The surface covered by the binder centred on a helix of the target, a 4Fe-4S dicluster domain-containing protein from Yersiniaceae, and extended over neighbouring loops and short stretches of helix and strand. The binder was an 84-residue minibinder of three helices, which met this surface mainly with the first and third. All structures and effects described here came from computation, and none was measured experimentally.

Target sequence: MRILPFTSPLMPPGISGHCIRTKTQHGGCSACATICPTGAVSLKARQPVLEAGKCLSCGDCLFVCPTEAIDSLSPIERNYHGNTLSGKGNRFVPSVNELLLWHALRGIRQVSIDPGNRAWQAAVVALNCVLTRINEPIWQILYPDGEPIDHARRRWLSRPFIPSHAADRMPAGQRAVRAAFPAISWFQVSIDTAACSLCGACSRLCPEQAITLTGTDLQIDPARCTGCLACEGVCFPQAIHVKPWAAPAHPRTLPVTACRCRNCRTAFVSFSADDTLCPLCRRHTHGMRTLT

Starting binder sequence: DEEARREVEDLKREFRRMMSHLIRGAERAFGADPERRRELAELFEELEREHRRYVERAGESAEERRRLSRFLDDVWRRIYRALQ

Folding the sequences together gives this model.
């Protein structure tokens, strides 16, 4: 097999045009900046900026990005044996999203770490909270001896255990986590129907098609959501909200009715058949207060 | 000295990373339970305040830096107990 596309893999880490903030001025996502332990990723003029000199190359940002926009940085390769992930020799502990992928894609159920590795202990605690919430088996922590066994105990051992191992890298991104758990919604998507004008901007903008407006309904499928917050940023009345919350996938359909504005005669949709003014004419402007 | 500053910065990064993982896990697991969210938010705020106090003292001596390190050892256990 011949692989023809080549791009230099030596480019410094950066933010590509796949970033939702690059694709739209209404972007609200801050996931990469929030997770970055050094502030190497920050927001300047509403755009993410990656300072390579501050970057630890830990990869945490890769696993939370909703649109896979982090370039020239790869997930850390990790060793495992059977259902046990090795925590030895790795400089950086995996994020919860990466651990969820090890759980789903490689069947990992435990980790072997040195005693007192508090970063790994914290990551497993965080993972187990999420696993419990989604009714998945939790992980165990194994503490292999880091100290020599005294001579009296050595009489019981047949030989040192030397596990064989394999190596892998988890796929990056919130889309990978979504794909690994198809029955789970990782984000709650809620809409205030009293505030919503049914303008359709969120539907047109959603890169995952988690929100679909038709002539007869508004469809919300939170299982498709990756948490990019573009819909919040474009929603002038602030009617839509997205927050992290693991739950069983539950799509919703809200009926809408086709209407025509009695003022400007524009066709529009509404949650109520009784509406007589489109959202623009209904919005209070100087000319609107006199209509009855 | 410079070695002491690097040690403190490493401990600060470790705390931020631990807290980031724990907060994200708690949000996903308990986002719909307002009592549990309040309890965890209060604990996370307390841990942040304690961390700042240890960091302020860490420049004074190696013993104060060891106290900061021992505080970090307890962070995940305190959160683990609260999540039970």

## Design 1: L22A

The change L22A, in the first helix, was predicted to be deleterious. Binder Leu22 had rested against Ala122 and Val125 of the target helix, whereas alanine only grazed Ala126. Binder Phe30 gained a contact with target Cys129, which apparently did not make up for the lost nonpolar packing.

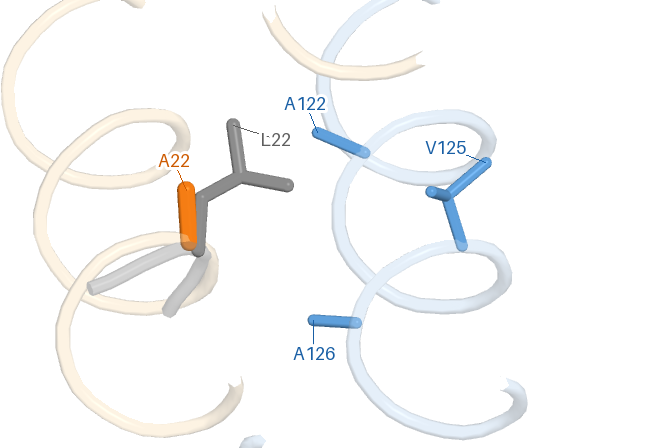
L22A beside target Ala122, Val125 and Ala126, with the old side chain in gray, the new one in orange and target residues in blue. Only one of the repeated predictions is pictured each time, with dashes for its possible hydrogen bonds; a bond that most other predictions lack is treated as absent in the text.

## Design 2: H21A/L22A/Y80R

With H21A/L22A/Y80R, predicted binding was far worse than for the starting design. Binder His21 had touched target Ser95, while Leu22 and Tyr80 both covered target Val125. The variant could not be placed reliably on the target. Uncovering the valine from two helices at once may have been the cause.

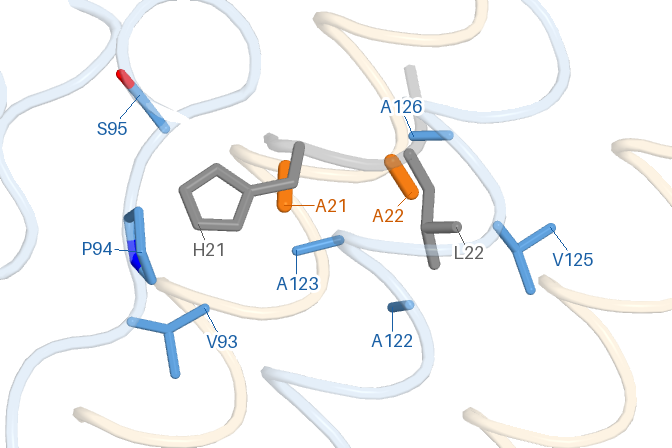
H21A and L22A near target Ser95, Ala122, Ala123 and Val125.

## Design 3: R28P/A29K/L72A

The combination R28P/A29K/L72A was predicted to be strongly deleterious. In the starting design, binder Arg28 lay against target Val130 and Trp186, Ala29 against Cys129, and Leu72 against Arg118. No dependable model of the new complex emerged. Proline tends to distort a helix and lysine needs much more room than alanine, but their effects could not be separated.

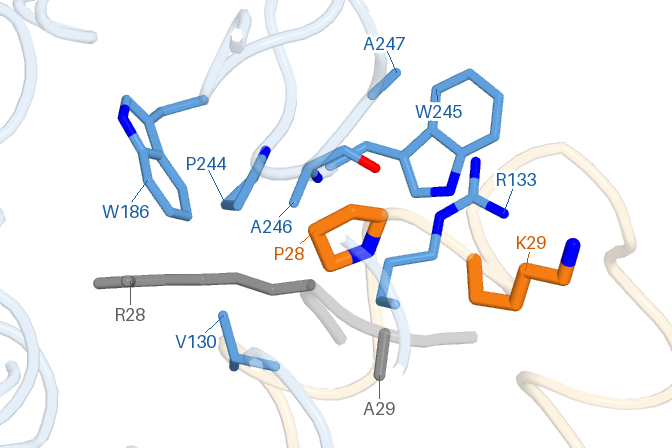
R28P and A29K, laid onto the earlier design's pose, near target Val130, Arg133, Trp186 and Ala246.

## Design 4: R17L/A32Y/R37I

The design carrying R17L/A32Y/R37I was predicted to bind worse than the start. Binder Leu17 kept the arginine's contact with target Pro37 but lost its salt bridge to Asp60 and hydrogen bond to the Val93 backbone. Binder His21 also left target Ser95. These losses seemingly outweighed two plausible gains: Tyr32, in a binder loop, reached target Lys243 as well as Trp245, and Ile37 removed a positive charge near that lysine.

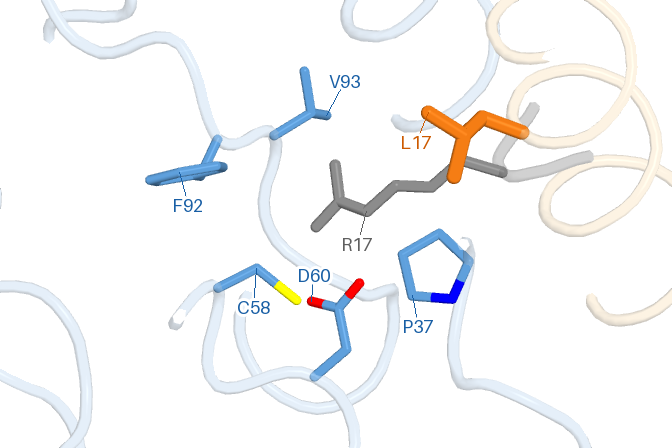
R17L with target Pro37, Asp60 and Val93.

## Design 5: R17Q/H21A/R28L

Together, R17Q/H21A/R28L were predicted to be strongly beneficial, giving a new best design so far. Binder Leu28 gave up the arginine's hydrogen bond to target Asn97, but kept its packing with Val130 and Trp186 and its main-chain hydrogen bond with Ala246, and added Pro244 and Trp245. Leucine suits such nonpolar, ring-rich surroundings.

Binder Ala21 touched target Ala123 in place of Ser95, and binder Arg24 settled against target Val96. Binder Gln17 only brushed target Pro37 and Ala119. A closer fit of the first helix may explain the gain, though no single change could be credited.

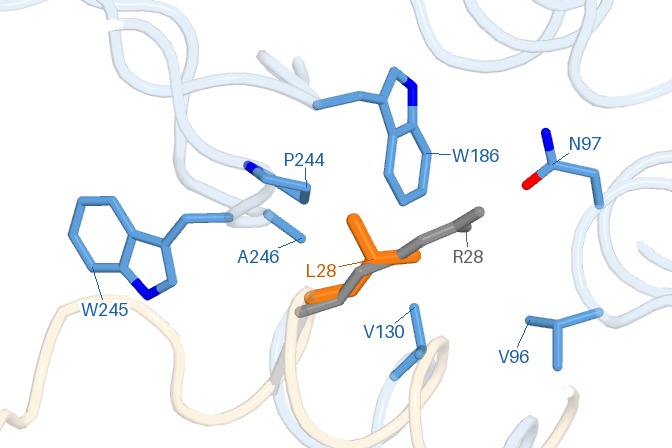
R28L among target Val130, Trp186, Pro244, Trp245 and Ala246.

## Design 6: W76L

In the third helix, W76L was predicted to be beneficial and was carried forward. Binder Trp76 had covered target Gln121, Ala122 and Val125; leucine kept Gln121 and Ala122 and exchanged Val125 for Arg118. A nonpolar side chain smaller than tryptophan may have fitted more easily against the target helix.

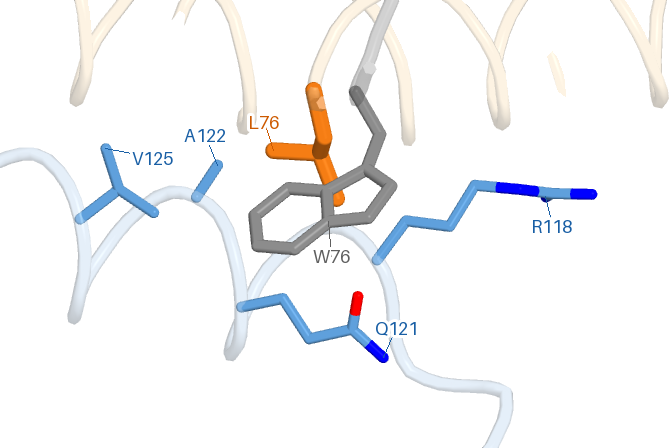
W76L facing target Arg118, Gln121, Ala122 and Val125.

## Design 7: L40A

L40A was predicted to be neutral and was not kept. Neither side chain at this position in the second helix made lasting contact with the target. Elsewhere, losses and gains appeared to balance: binder Leu22 left target Ala122 and Val125, while binder Ala21, Leu83 and Phe30 picked up target Ala122, Val125 and Cys129, respectively.

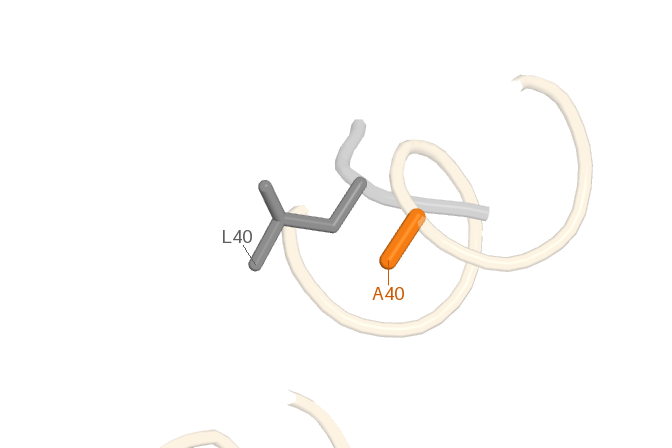
L40A, with no target residue near enough to be drawn.

## Design 8: M18E/L28K/R37A

After M18E/L28K/R37A, the binder was predicted to bind far worse than the best design so far, and its placement became uncertain. Binder Met18 had lain against target Arg118 and Ala122, and Leu28 in the patch around target Trp186. Burying charges at these sites probably cost more than was gained by removing binder Arg37 from beside target Lys243.

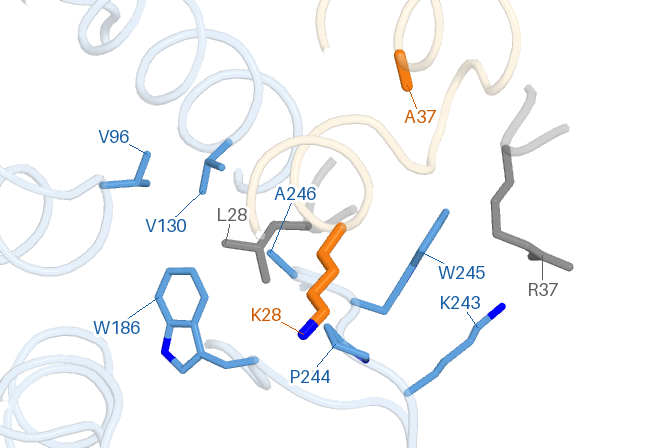
L28K and R37A near target Val130, Trp186, Lys243 and Trp245.

## Design 9: M18F

On its own, M18F was predicted to be deleterious. Phenylalanine met target Arg118 and Ala122 just as methionine had, so the contacts did not explain the result. The rigid ring may have adapted less well than the flexible methionine chain.

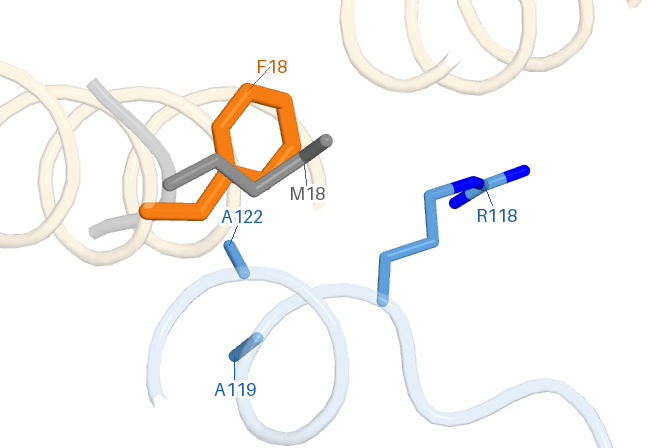
M18F against target Arg118, Ala119 and Ala122.

## Design 10: L11D/L22M/A29T

A large deleterious effect was predicted for L11D/L22M/A29T. Binder Ala29 had sat against target Cys129, but threonine only skimmed that residue and its neighbours. Binder Met22 kept target Ala122 and lost Val125, and Asp11 lacked the leucine's marginal contact with target Arg118. That arginine also lost its salt bridge with binder Glu14, its packing with Met18 and a backbone hydrogen bond with Ser69, suggesting a disturbance along the whole interface.

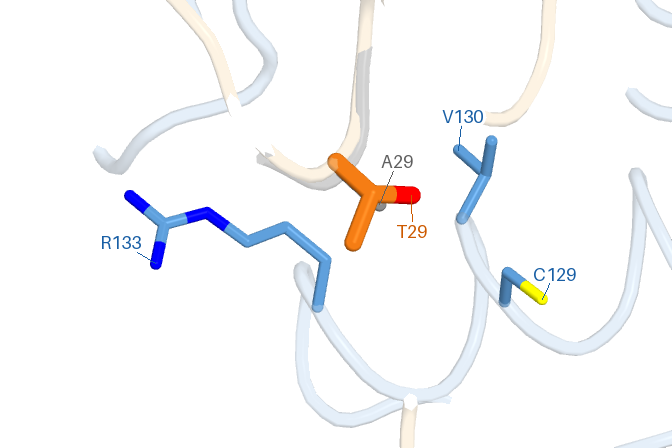
A29T next to target Cys129, Val130 and Arg133.

## Design 11: R16K/L28V/A29D

The R16K/L28V/A29D design was predicted to bind far worse than the best design so far. The binder shifted: Val28 met target Arg133 instead of the Trp186 patch, and Asp29 left Cys129. Binder Lys16 hydrogen-bonded to the target backbone at Thr34 and Cys36, where arginine had used Pro37. Despite some new contacts, binder Met18 lost target Arg118, and Leu22 lost Ala122 and Val125. A shorter, branched residue at 28 beside a charge at 29 may have dislodged the helix.

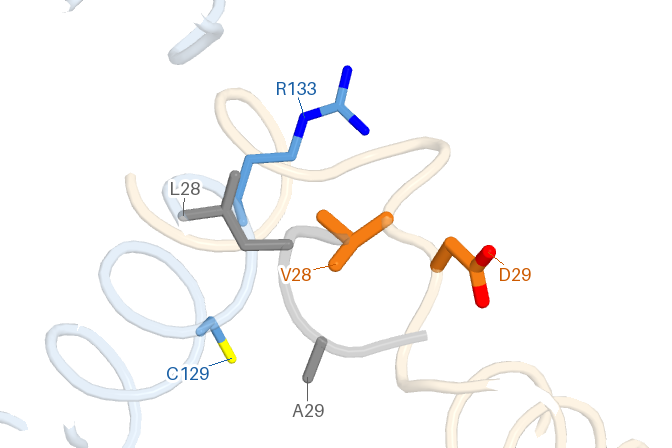
L28V and A29D near target Cys129 and Arg133, with the old binder laid onto the new pose.

## Design 12: R13L/L22A/L76F

The R13L/L22A/L76F design was predicted to bind better and became the best design so far. Binder Arg13 had by then no stable partner, whereas leucine nestled against target Pro37, Leu56 and Phe92. Nearby, binder Asp10 gained a salt bridge to target Arg91, and Gln17 a hydrogen bond to the target's Val93 backbone.

Binder Phe76 traded target Arg118 for Val125 and kept Gln121 and Ala122, so it covered residues that Ala22 no longer reached. L22A had been deleterious alone in the starting design, and the accompanying changes may have compensated for it here.

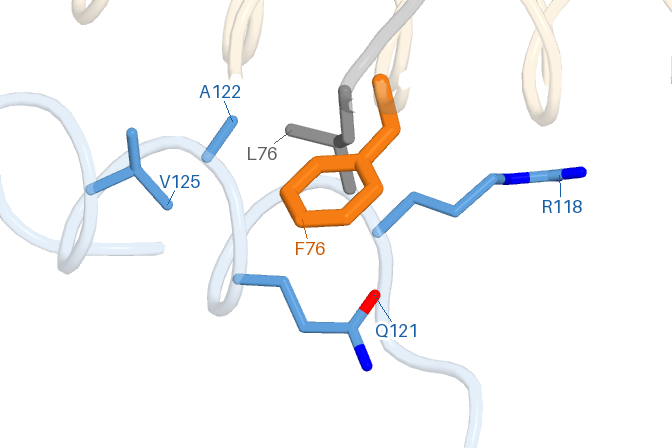
L76F facing target Arg118, Gln121, Ala122 and Val125.

## Design 13: D10S/L13E/D73Q

The changes D10S/L13E/D73Q were predicted to be strongly deleterious, and no trustworthy bound arrangement was found. They removed the charges with which binder Asp10 and Asp73 had paired with target Arg91 and Arg118, and brought a carboxylate to the nonpolar site that had held Leu13. Any of these could have contributed.

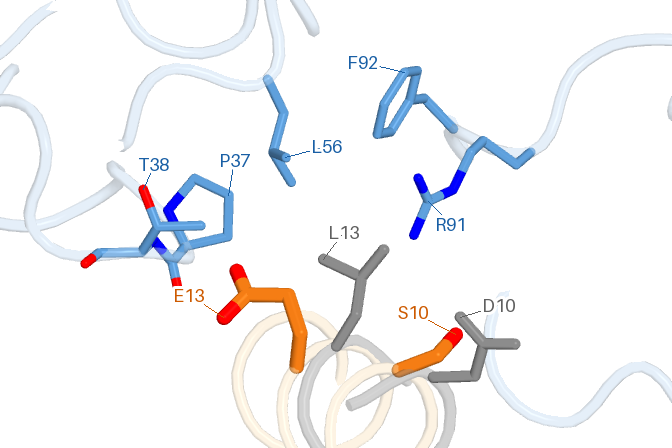
L13E and D10S, laid onto the earlier design's pose, near target Pro37, Leu56, Arg91 and Phe92.

## Design 14: L72Q

The prediction for L72Q was neutral, and the change was not retained. Binder Leu72 had leaned on target Arg118, which glutamine scarcely reached. That contact seemed dispensable, perhaps because other binder residues also held the arginine.

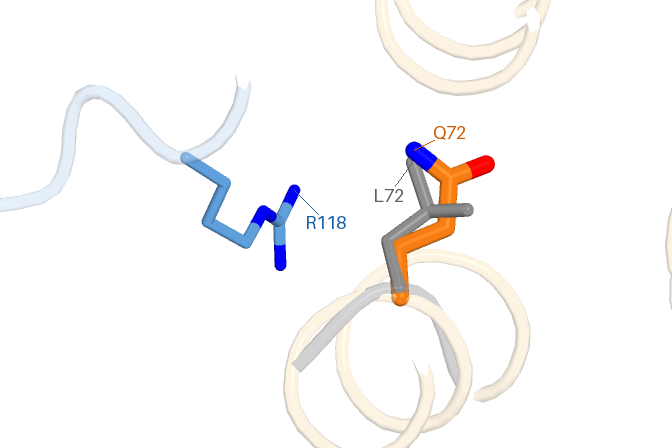
L72Q beside target Arg118.

## What the target wants from a binder

Design 12 was the best overall. It differed from the start by R13L/R17Q/H21A/L22A/R28L/W76F and was predicted to bind far better, with a confidently modelled interface.

Final binder sequence: DEEARREVEDLKLEFRQMMSAAIRGAELAFGADPERRRELAELFEELEREHRRYVERAGESAEERRRLSRFLDDVFRRIYRALQ

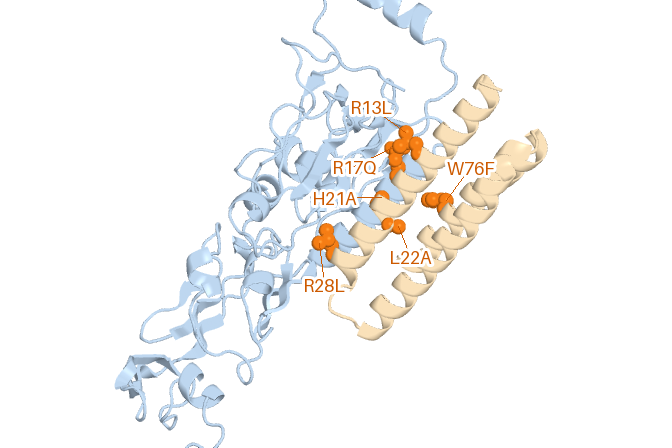
The final complex, with the target in pale blue, the binder in pale orange and side chains that differ from the start as orange spheres.

The predictions favored a first helix with a nonpolar anchor at each end of the site: Leu13 against target Pro37, Leu56 and Phe92, and Leu28 against target Val130, Trp186, Pro244 and Trp245. Both arrived with other changes, so their roles were inferred. Along the target helix, single changes favored methionine over phenylalanine at binder position 18 and leucine over tryptophan at 76, where phenylalanine also served in combination. The best design had small side chains at 21, 22 and 29, and covered target Val125 with Phe76, Tyr80 and Leu83. Its acidic residues met the target's arginines, Asp10 pairing with Arg91, and Glu14 and Asp73 with Arg118.

Binder positions 40 and 72 tolerated the changes tried singly. The predictions disfavored combinations that put glutamate at 13 or 18, proline, lysine or valine at 28, or a larger polar residue at 29, as well as shortening Leu22 without compensating changes elsewhere.